# Nanobody variants against a DUF1330 domain-containing protein

The target was a DUF1330 domain-containing protein from Rhodobacterales.

Target sequence: MKKETKMSVLVFALTTPNPNDIEALNIYIGTTKPLLEEVGAEIIQGFEISQTIVGEALPDVVTIVRYPDRAAVDRVFESTEYHALRSIRERAFLKYQIGLVLEQPSQTELNSQPPA

Starting nanobody, numbered sequentially: QVQLVESGGGVVQPGRSLRLSCAASGFFYVIRKMGWYRQAPGKQRELVARIHILWFKTNYADSVKGRFTISRDNSKNTMYLQMNSLKPEDTAVYYCAASGRVMGGPPIVHWGQGTQVTVSS

Predicted starting complex, target first:
């Protein structure tokens, strides 16, 4: 019998909310929050970028979401509900990029290192 | 015109509950955080509870943890504070606050007018 090891998956979002269509943003948030909750995904960290120091202008907001496994990511992004949001998403954000983070050792694995 | 309108304050006996509401309207920027602050006579205004709109993270003052719950109606720009097991020490004017920014700009904060909560026998 094979032991199945599930690794949590991090997804990050680089977004700039559109201040000229707050209604679309509220619809997007109201729809996606239940989708994340349904699969056990959790927003674990976020940053607001104050300015770009080097390069092309960065998006306004960085959001890091932990999913319990890759199947959970696919269930959200391949869902009918998420696909139906396309026009709302295009109104709600001036910039919108989602990426998968390369798998990392769990915090438990990192914390199990030998004491100093 | 930006408005934050609090409601739900009042006079209650210790141990009872109240639910405060804060309705937001007229905003020209994306609200990032909303929260409740309170100020008792002779004291400085203090954070009670805050929620980040985009990330759904909450933060509570130690004095209210386990008794107060902040929440937001995602279909409305309305925030709530459920206050259970109220104590005389919770007596204060409670203010709603909302903060955010225009892209590339400094933080902006708006405050409501406040609603009185009095907990006494």
């Amino acid at each position: 019998m094979k032991k199945e090891t599930k690794m949590s998956v991090l997804v990050f979002a680089l977004t700039t909310p559109n201040p000229n269509d707050i209604e679309a943003l509220n619809i997007y948030i109201g729809t996606t929050k239940p989708l994340l909750e349904e699969v056990g995904a959790e927003i674990i960290q976020g940053f607001e970028i104050s300015q770009t120091i080097v390069g092309e202008a960065l998006p306004d907001v960085v959001t890091i979401v932990r999913y319990p496994d890759r199947a959970a990511v696919d269930r959200v992004f391949e869902s009918t509900e998420y696909h139906a949001l396309r026009s709302i998403r295009e109104r709600a954000f001036l910039k919108y990029q989602i990426g998968l983070v390369l798998e990392q050792p769990s915090q438990t694995e990192l914390n199990s290192q030998p004491p100093a | 015109q930006v408005q934050l309108v609090e409601s739900g304050g009042g006079v209650v006996q210790p141990g009872r509950s109240l639910r405060l509401s804060c309705a937001a309207s007229g905003f020209f920027y994306v609200i990032r955080k909303m929260g409740w602050y309170r100020q008792a006579p002779g004291k400085q205004r203090e954070l009670v509870a805050r929620i980040h709109i985009l990330w759904f993270k909450t933060n509570y003052a130690d004095s209210v943890k386990g008794r107060f719950t902040i929440s937001r109606d995602n279909s409305k720009n309305t925030m709530y504070l459920q206050m259970n097991s109220l104590k005389p020490e919770d007596t204060a004017v409670y203010y709603c606050a909302a903060s955010g920014r225009v892209m590339g700009g400094p933080p902006i904060v708006h405050w409501g007018q406040g609603t009185q909560v009095t907990v006494s026998s």

All structures and binding effects described here were computed and would need to be confirmed by experiment.

## Design 1

Phe56Leu/Arg101Lys changed CDR2 and CDR3. Phe56 had packed against target Ile29, Lys33 and Ile43, while Arg101 had bonded to target Asp60 and the Ile49 backbone. The result was a predicted loss. No reliable complex was modelled, leaving either mutation a possible cause.

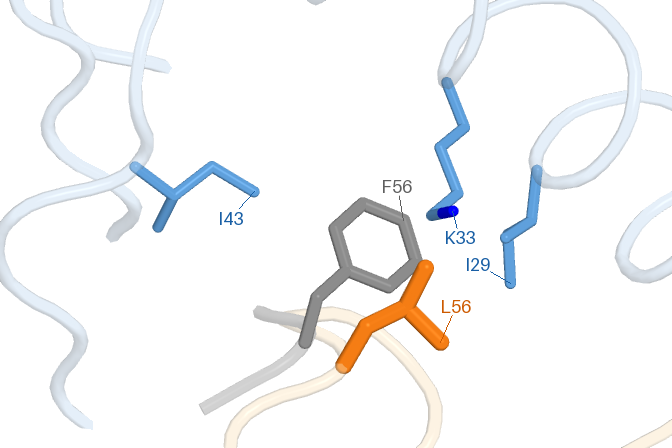
Phe56Leu (old side chain gray, new orange) beside target Ile29, Lys33 and Ile43 (blue). Here and below, any dashes link polar atoms that lie close in one sampled model; the text follows the consensus of the predictions, so the two can differ.

## Design 2

Ile31Pro/Val102Arg replaced CDR1 and CDR3 residues that lacked steady target contacts. It gave a predicted gain and became the parent sequence. Neither new residue made steady contact. Binder Asn74 reached target Ile29, while binder Leu54 and Met103 left target Ile29 and Thr16, respectively. These shifts did not clearly explain the gain.

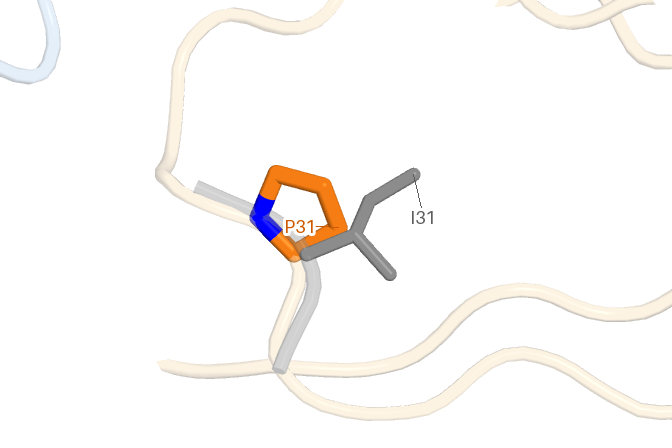
Ile31Pro, with no target residue close enough to draw.

## Design 3

In Phe27Leu/Trp55Ser, the original Phe27 had only grazed target Ile22, whereas CDR2 Trp55 had covered target strand residues Ile43, Gly46, Phe47, Glu48, Val61 and Thr63, hydrogen bonding to the last. A large predicted loss followed. The nanobody could not be placed confidently, probably because serine was too small to cover this surface.

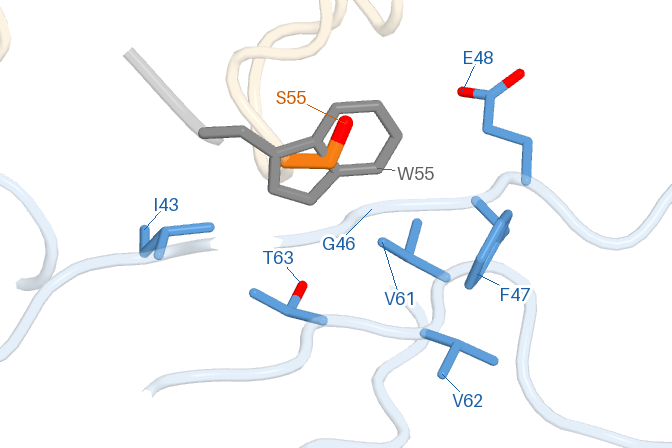
Trp55Ser with target Ile43, Gly46–Glu48 and Val61–Thr63.

## Design 4

Val30Thr/Phe56Asp made two residues polar: Val30, which had touched target Pro17, Pro19 and Ile22, and Phe56, which had touched target Ile29, Lys33 and Ile43. The predicted loss was large. No dependable pose emerged, plausibly because burying polar groups against these mostly nonpolar patches was costly.

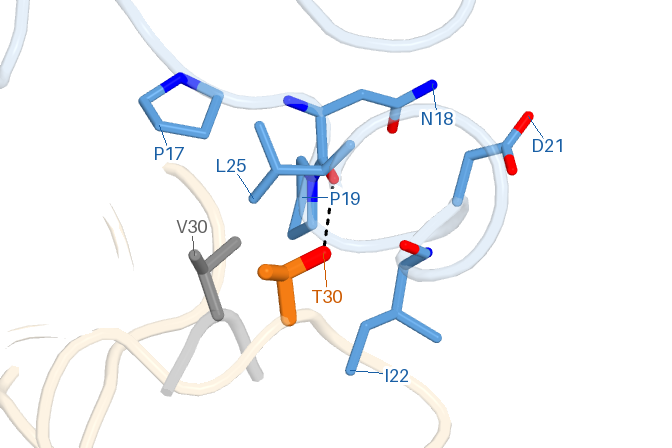
Val30Thr near target Pro17, Pro19, Ile22 and Leu25.

## Design 5

Trp55Phe/Phe56Met altered the adjacent aromatics, which had lain on the target strands and between target Ile29 and Ile43, respectively. Together they caused a large predicted loss. Without a credible model of the complex, their contributions could not be separated.

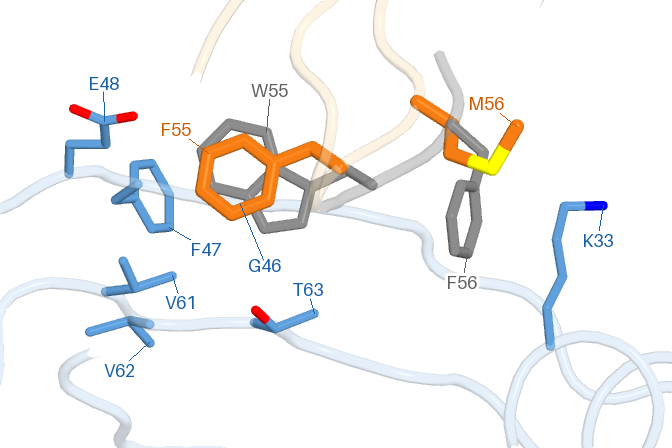
Trp55Phe/Phe56Met with target Lys33, Gly46–Glu48 and Val61–Thr63.

## Design 6

Phe56Gly/Met103Arg removed the ring beside target Ile29, Lys33 and Ile43 and replaced a CDR3 methionine that had skimmed target Asp60. This produced a predicted loss. Arg103 formed a salt bridge to target Asp60 and a hydrogen bond to the target Leu58 backbone, but Gly56 held no steady contact. The missing ring probably outweighed the new bonds.

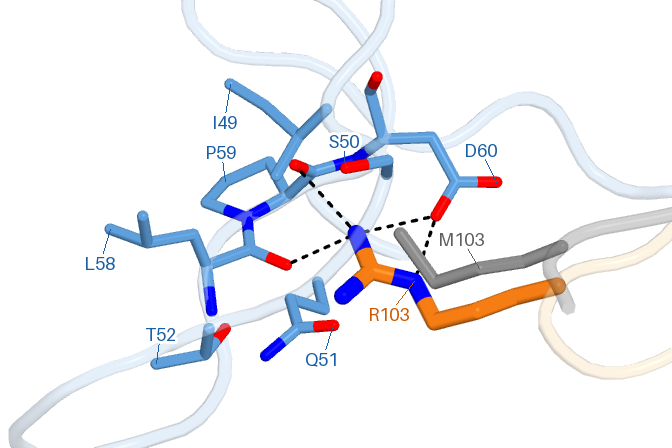
Met103Arg near target Ile49–Thr52 and Leu58–Asp60.

## Design 7

Phe28Thr/Pro107Glu changed a CDR1 residue that had brushed target Pro19 and a CDR3 residue without steady contact. Predicted binding was essentially unchanged, and the parent sequence was kept. Thr28 still brushed Pro19 and Glu107 found no partner, suggesting that both positions were peripheral.

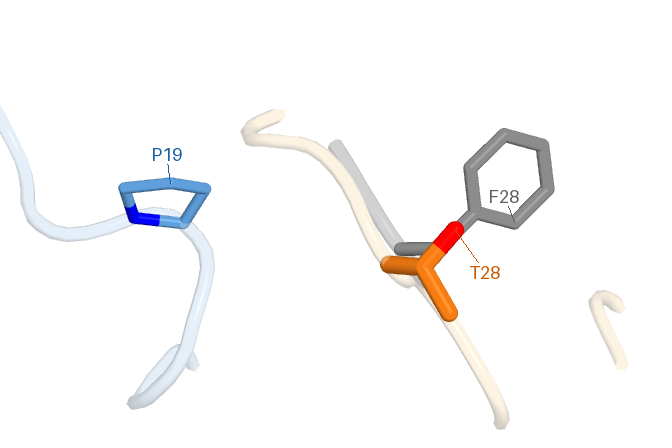
Phe28Thr beside target Pro19.

## Design 8

Arg32Asn/Met103Tyr replaced the CDR1 arginine that had formed salt bridges with target Glu48 and Asp60, along with the methionine near Asp60. A predicted loss resulted. The binding geometry was uncertain, so the loss could not be assigned to the missing charge or to either new side chain.

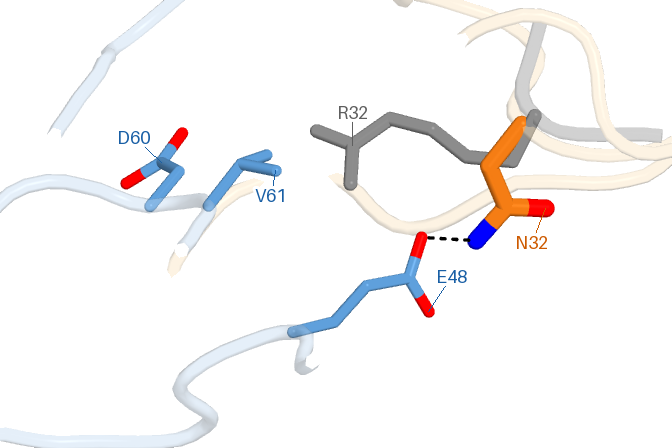
Arg32Asn with target Glu48, Asp60 and Val61.

## Design 9

Tyr29Leu/Ile53Arg changed residues that had lightly touched target Ile22 and Ile29, respectively. It brought a large predicted loss. No reliable pose was found, and such slight original contacts explained little, although arginine may have been poorly accommodated beside the nonpolar target Ile29.

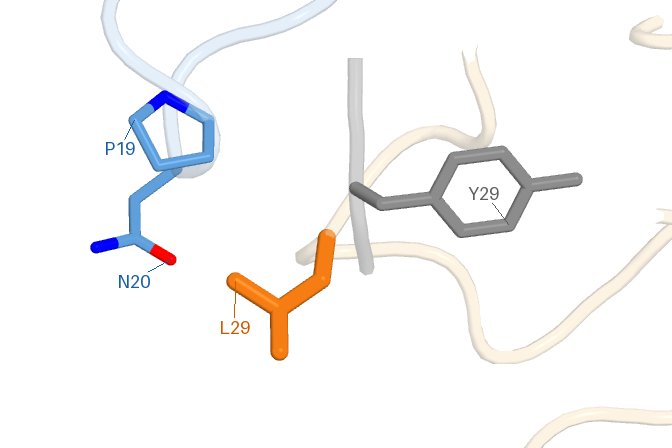
Tyr29Leu near target Pro19 and Asn20.

## Design 10

Arg32Val/Met103His removed the salt bridges from Arg32 to target Glu48 and Asp60 and replaced the methionine at the edge of Asp60. A predicted gain made this the parent sequence. Val32 only grazed Glu48, but His103 packed against target Thr16 and Asp60 and hydrogen bonded to the latter. Binder Phe27 and Leu54 gained packing, while Val30 and Asn74 lost some. The Arg32 salt bridges appeared dispensable, perhaps because histidine supplied another polar partner for Asp60.

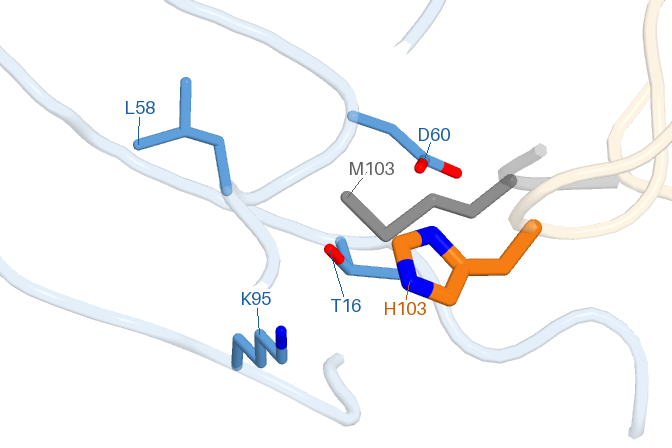
Met103His, with the old binder laid onto the new pose, near target Thr16, Leu58, Asp60 and Lys95.

## Design 11

Trp55Ile/His103Lys replaced the indole on the target strands and the histidine against target Thr16 and Asp60. The design suffered a large predicted loss. It yielded no trustworthy complex. Branched isoleucine, although hydrophobic, may have been a poor substitute for a flat ring, but lysine could also have contributed.

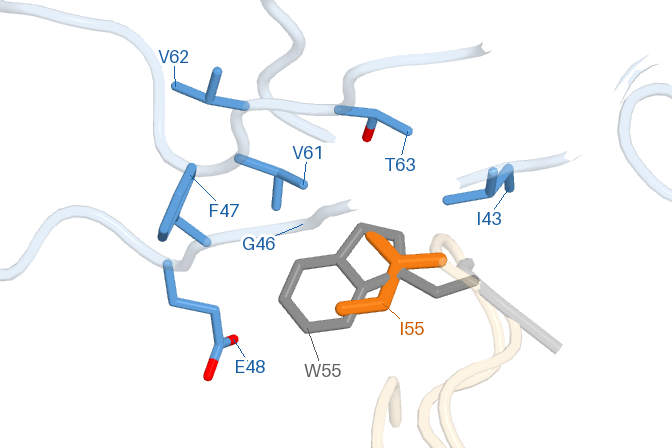
Trp55Ile with target Ile43, Gly46–Glu48 and Val61–Thr63.

## Design 12

Val32Arg/Trp55Phe changed the valine grazing target Glu48 and the tryptophan spanning the target strands. The predicted effect was about neutral, so the parent sequence stayed. Phe55 retained target Gly46, Phe47, Glu48 and Val61 but not Ile43 or Thr63, suggesting that a smaller ring sufficed. Arg32 regained both salt bridges as binder Arg101 lost its own to target Asp60, possibly an even trade.

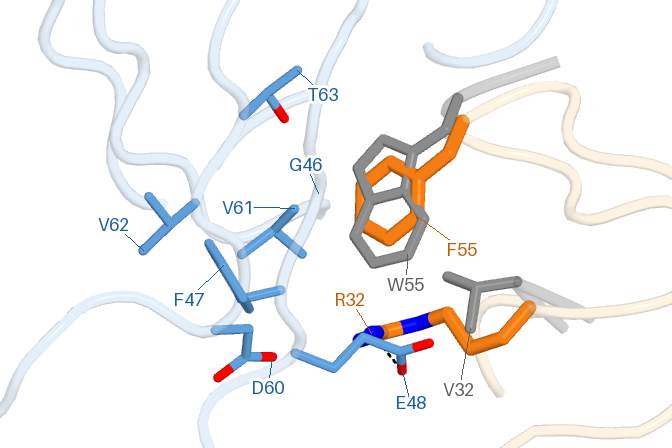
Val32Arg/Trp55Phe with target Gly46–Glu48 and Asp60–Thr63.

## Design 13

Lys33Glu/Phe56Leu reversed a binder charge that had paired with target Glu48 and removed the ring against target Ile29, Lys33 and Ile43. There was a large predicted loss. Leu56 no longer reached Ile43, Glu33 had no steady contact, and binder His52 and Arg101 lost their polar bonds to the target. Repulsion from Glu48 and reduced packing were both plausible causes.

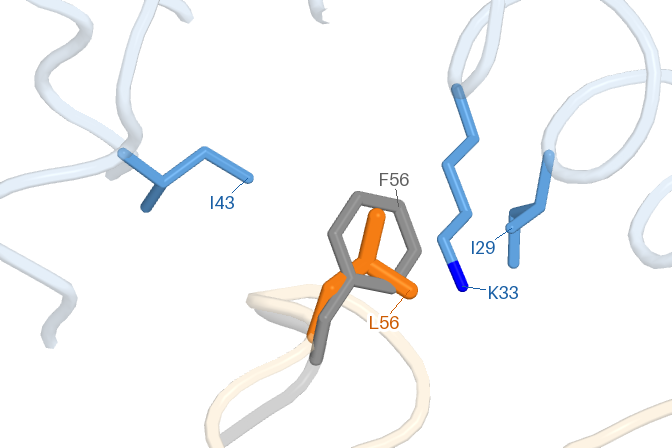
Phe56Leu beside target Ile29, Lys33 and Ile43.

## Design 14

Tyr29Lys/Val32Ile altered two marginal CDR1 contacts, the first with target Pro19 and Ile22 and the second with target Glu48. The outcome was a large predicted loss. Lys29 rested on Pro19 and Ile32 still grazed Glu48. Contacts shifted around binder Val30 and Pro31, and binder His103 lost target Thr16 and its hydrogen bond to target Asp60, suggesting an indirect effect on how the loops sat.

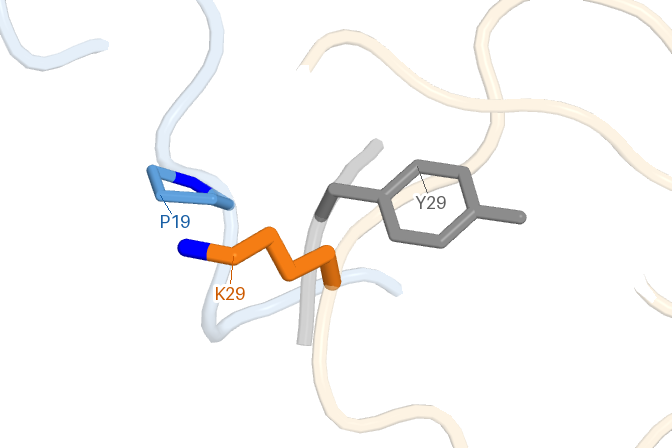
Tyr29Lys beside target Pro19.

## Design 15

Trp55Phe/His103Arg replaced the residues that had hydrogen bonded to target Thr63 and Asp60, respectively. The pair gave a predicted gain and was carried forward. Phe55 covered target Gly46, Phe47, Glu48 and Val61. Arg103 bonded to the target Leu58 backbone and formed a salt bridge with Asp60, while binder Arg101 lost its bonds to the target. Because Phe55 had also appeared in the neutral design 12, arginine seemed the likelier contributor, although neither mutation was tested alone.

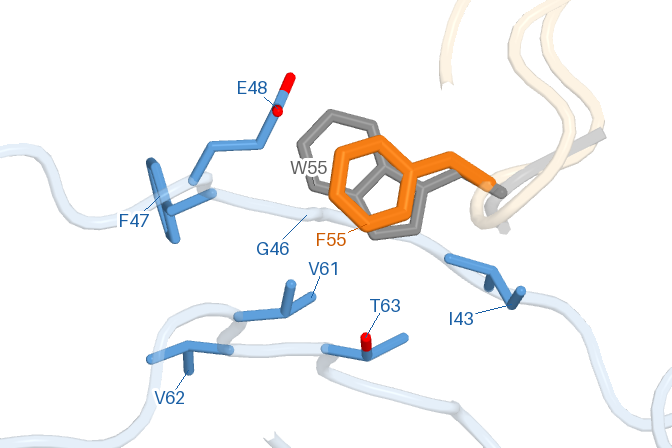
Trp55Phe with target Ile43, Gly46–Glu48 and Val61–Thr63.

## Design 16

Phe55Trp/Phe56Gly enlarged the ring on target Gly46–Glu48 and Val61 and removed the one against target Ile29, Lys33 and Ile43. A large predicted loss ensued. Trp55 recovered Ile43 and the hydrogen bond to target Thr63 but missed Glu48 and Val61, and Gly56 made no steady contact. The larger ring apparently could not compensate for its missing neighbor.

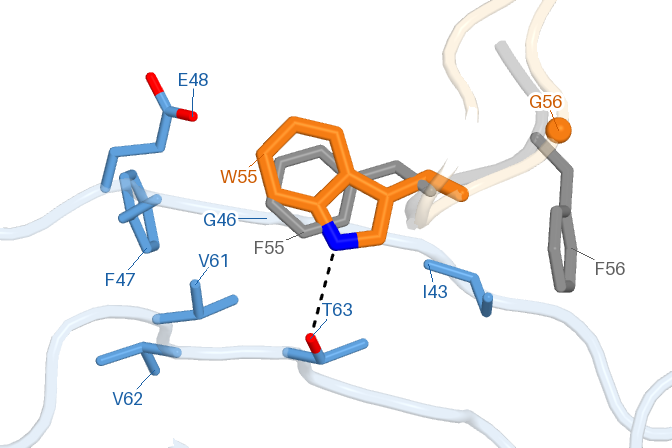
Phe55Trp/Phe56Gly with target Ile43, Gly46–Glu48 and Val61–Thr63.

## Design 17

Pro31Phe/Ile53Tyr introduced aromatics where proline had packed against target Ile22 and isoleucine had brushed target Ile29. This led to a large predicted loss. Tyr53 lay against target Leu25, Asn26 and Ile29 and hydrogen bonded to Asn26, but Phe31 had no steady contact. Binder Arg72 lost its bond to Asn26, and binder Arg103 its salt bridge to target Asp60. The added bulk may have displaced more useful interactions.

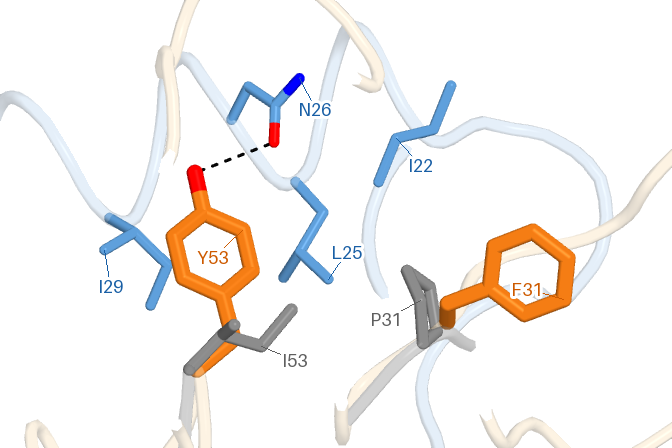
Pro31Phe/Ile53Tyr with target Ile22, Leu25, Asn26 and Ile29.

## Design 18

Ile53Val/Phe56Met shortened the side chain grazing target Ile29 and replaced the ring against target Ile29, Lys33 and Ile43. The predicted loss was again large. Val53 kept its light contact, whereas Met56 lost Ile29, suggesting that a flexible chain filled this site less well than a ring.

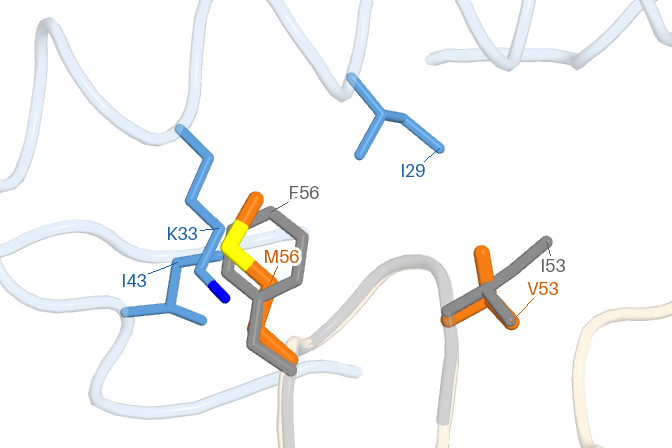
Ile53Val/Phe56Met with target Ile29, Lys33 and Ile43.

## Final sequence and target preferences

Design 15 was the best overall, carrying Ile31Pro/Arg32Val/Trp55Phe/Val102Arg/Met103Arg. It showed a large predicted gain over the start, and its interface was modelled with moderate confidence.

Final sequence: QVQLVESGGGVVQPGRSLRLSCAASGFFYVPVKMGWYRQAPGKQRELVARIHILFFKTNYADSVKGRFTISRDNSKNTMYLQMNSLKPEDTAVYYCAASGRRRGGPPIVHWGQGTQVTVSS

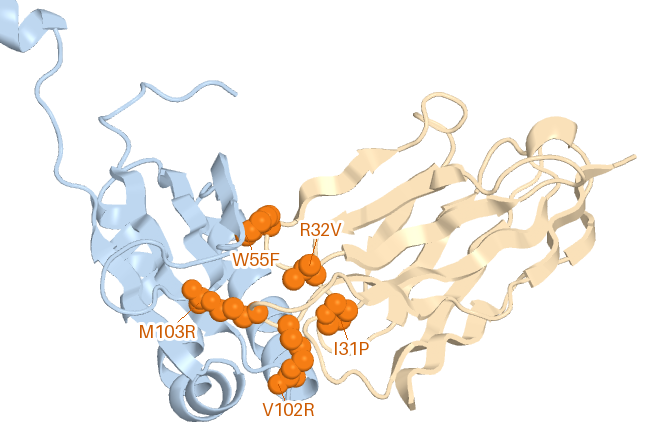
The final complex, with the target pale blue, the binder pale orange and side chains that differ from the start as orange spheres.

The predictions favored two adjacent aromatics in CDR2. Binder position 55 accepted phenylalanine or tryptophan on the target strands, and Phe56 linked target helix residues Ile29 and Lys33 to strand residue Ile43. Around them, nonpolar binder Val30, Pro31 and Leu54 covered target Pro17, Pro19, Ile22, Leu25 and Val61. Position 103 was best served by a polar partner for target Asp60, histidine or, in the best design, arginine. Binder His52 and Arg72 supplied hydrogen bonds to target Glu48 and Asn26, respectively.

Because mutations came in pairs, individual preferences remained inferences. On that basis, the predictions favored keeping Phe56, a ring at 55 and the lightly contacting Tyr29 and Ile53, and avoiding an acidic residue facing target Glu48 or added bulk at binder positions 31 and 53.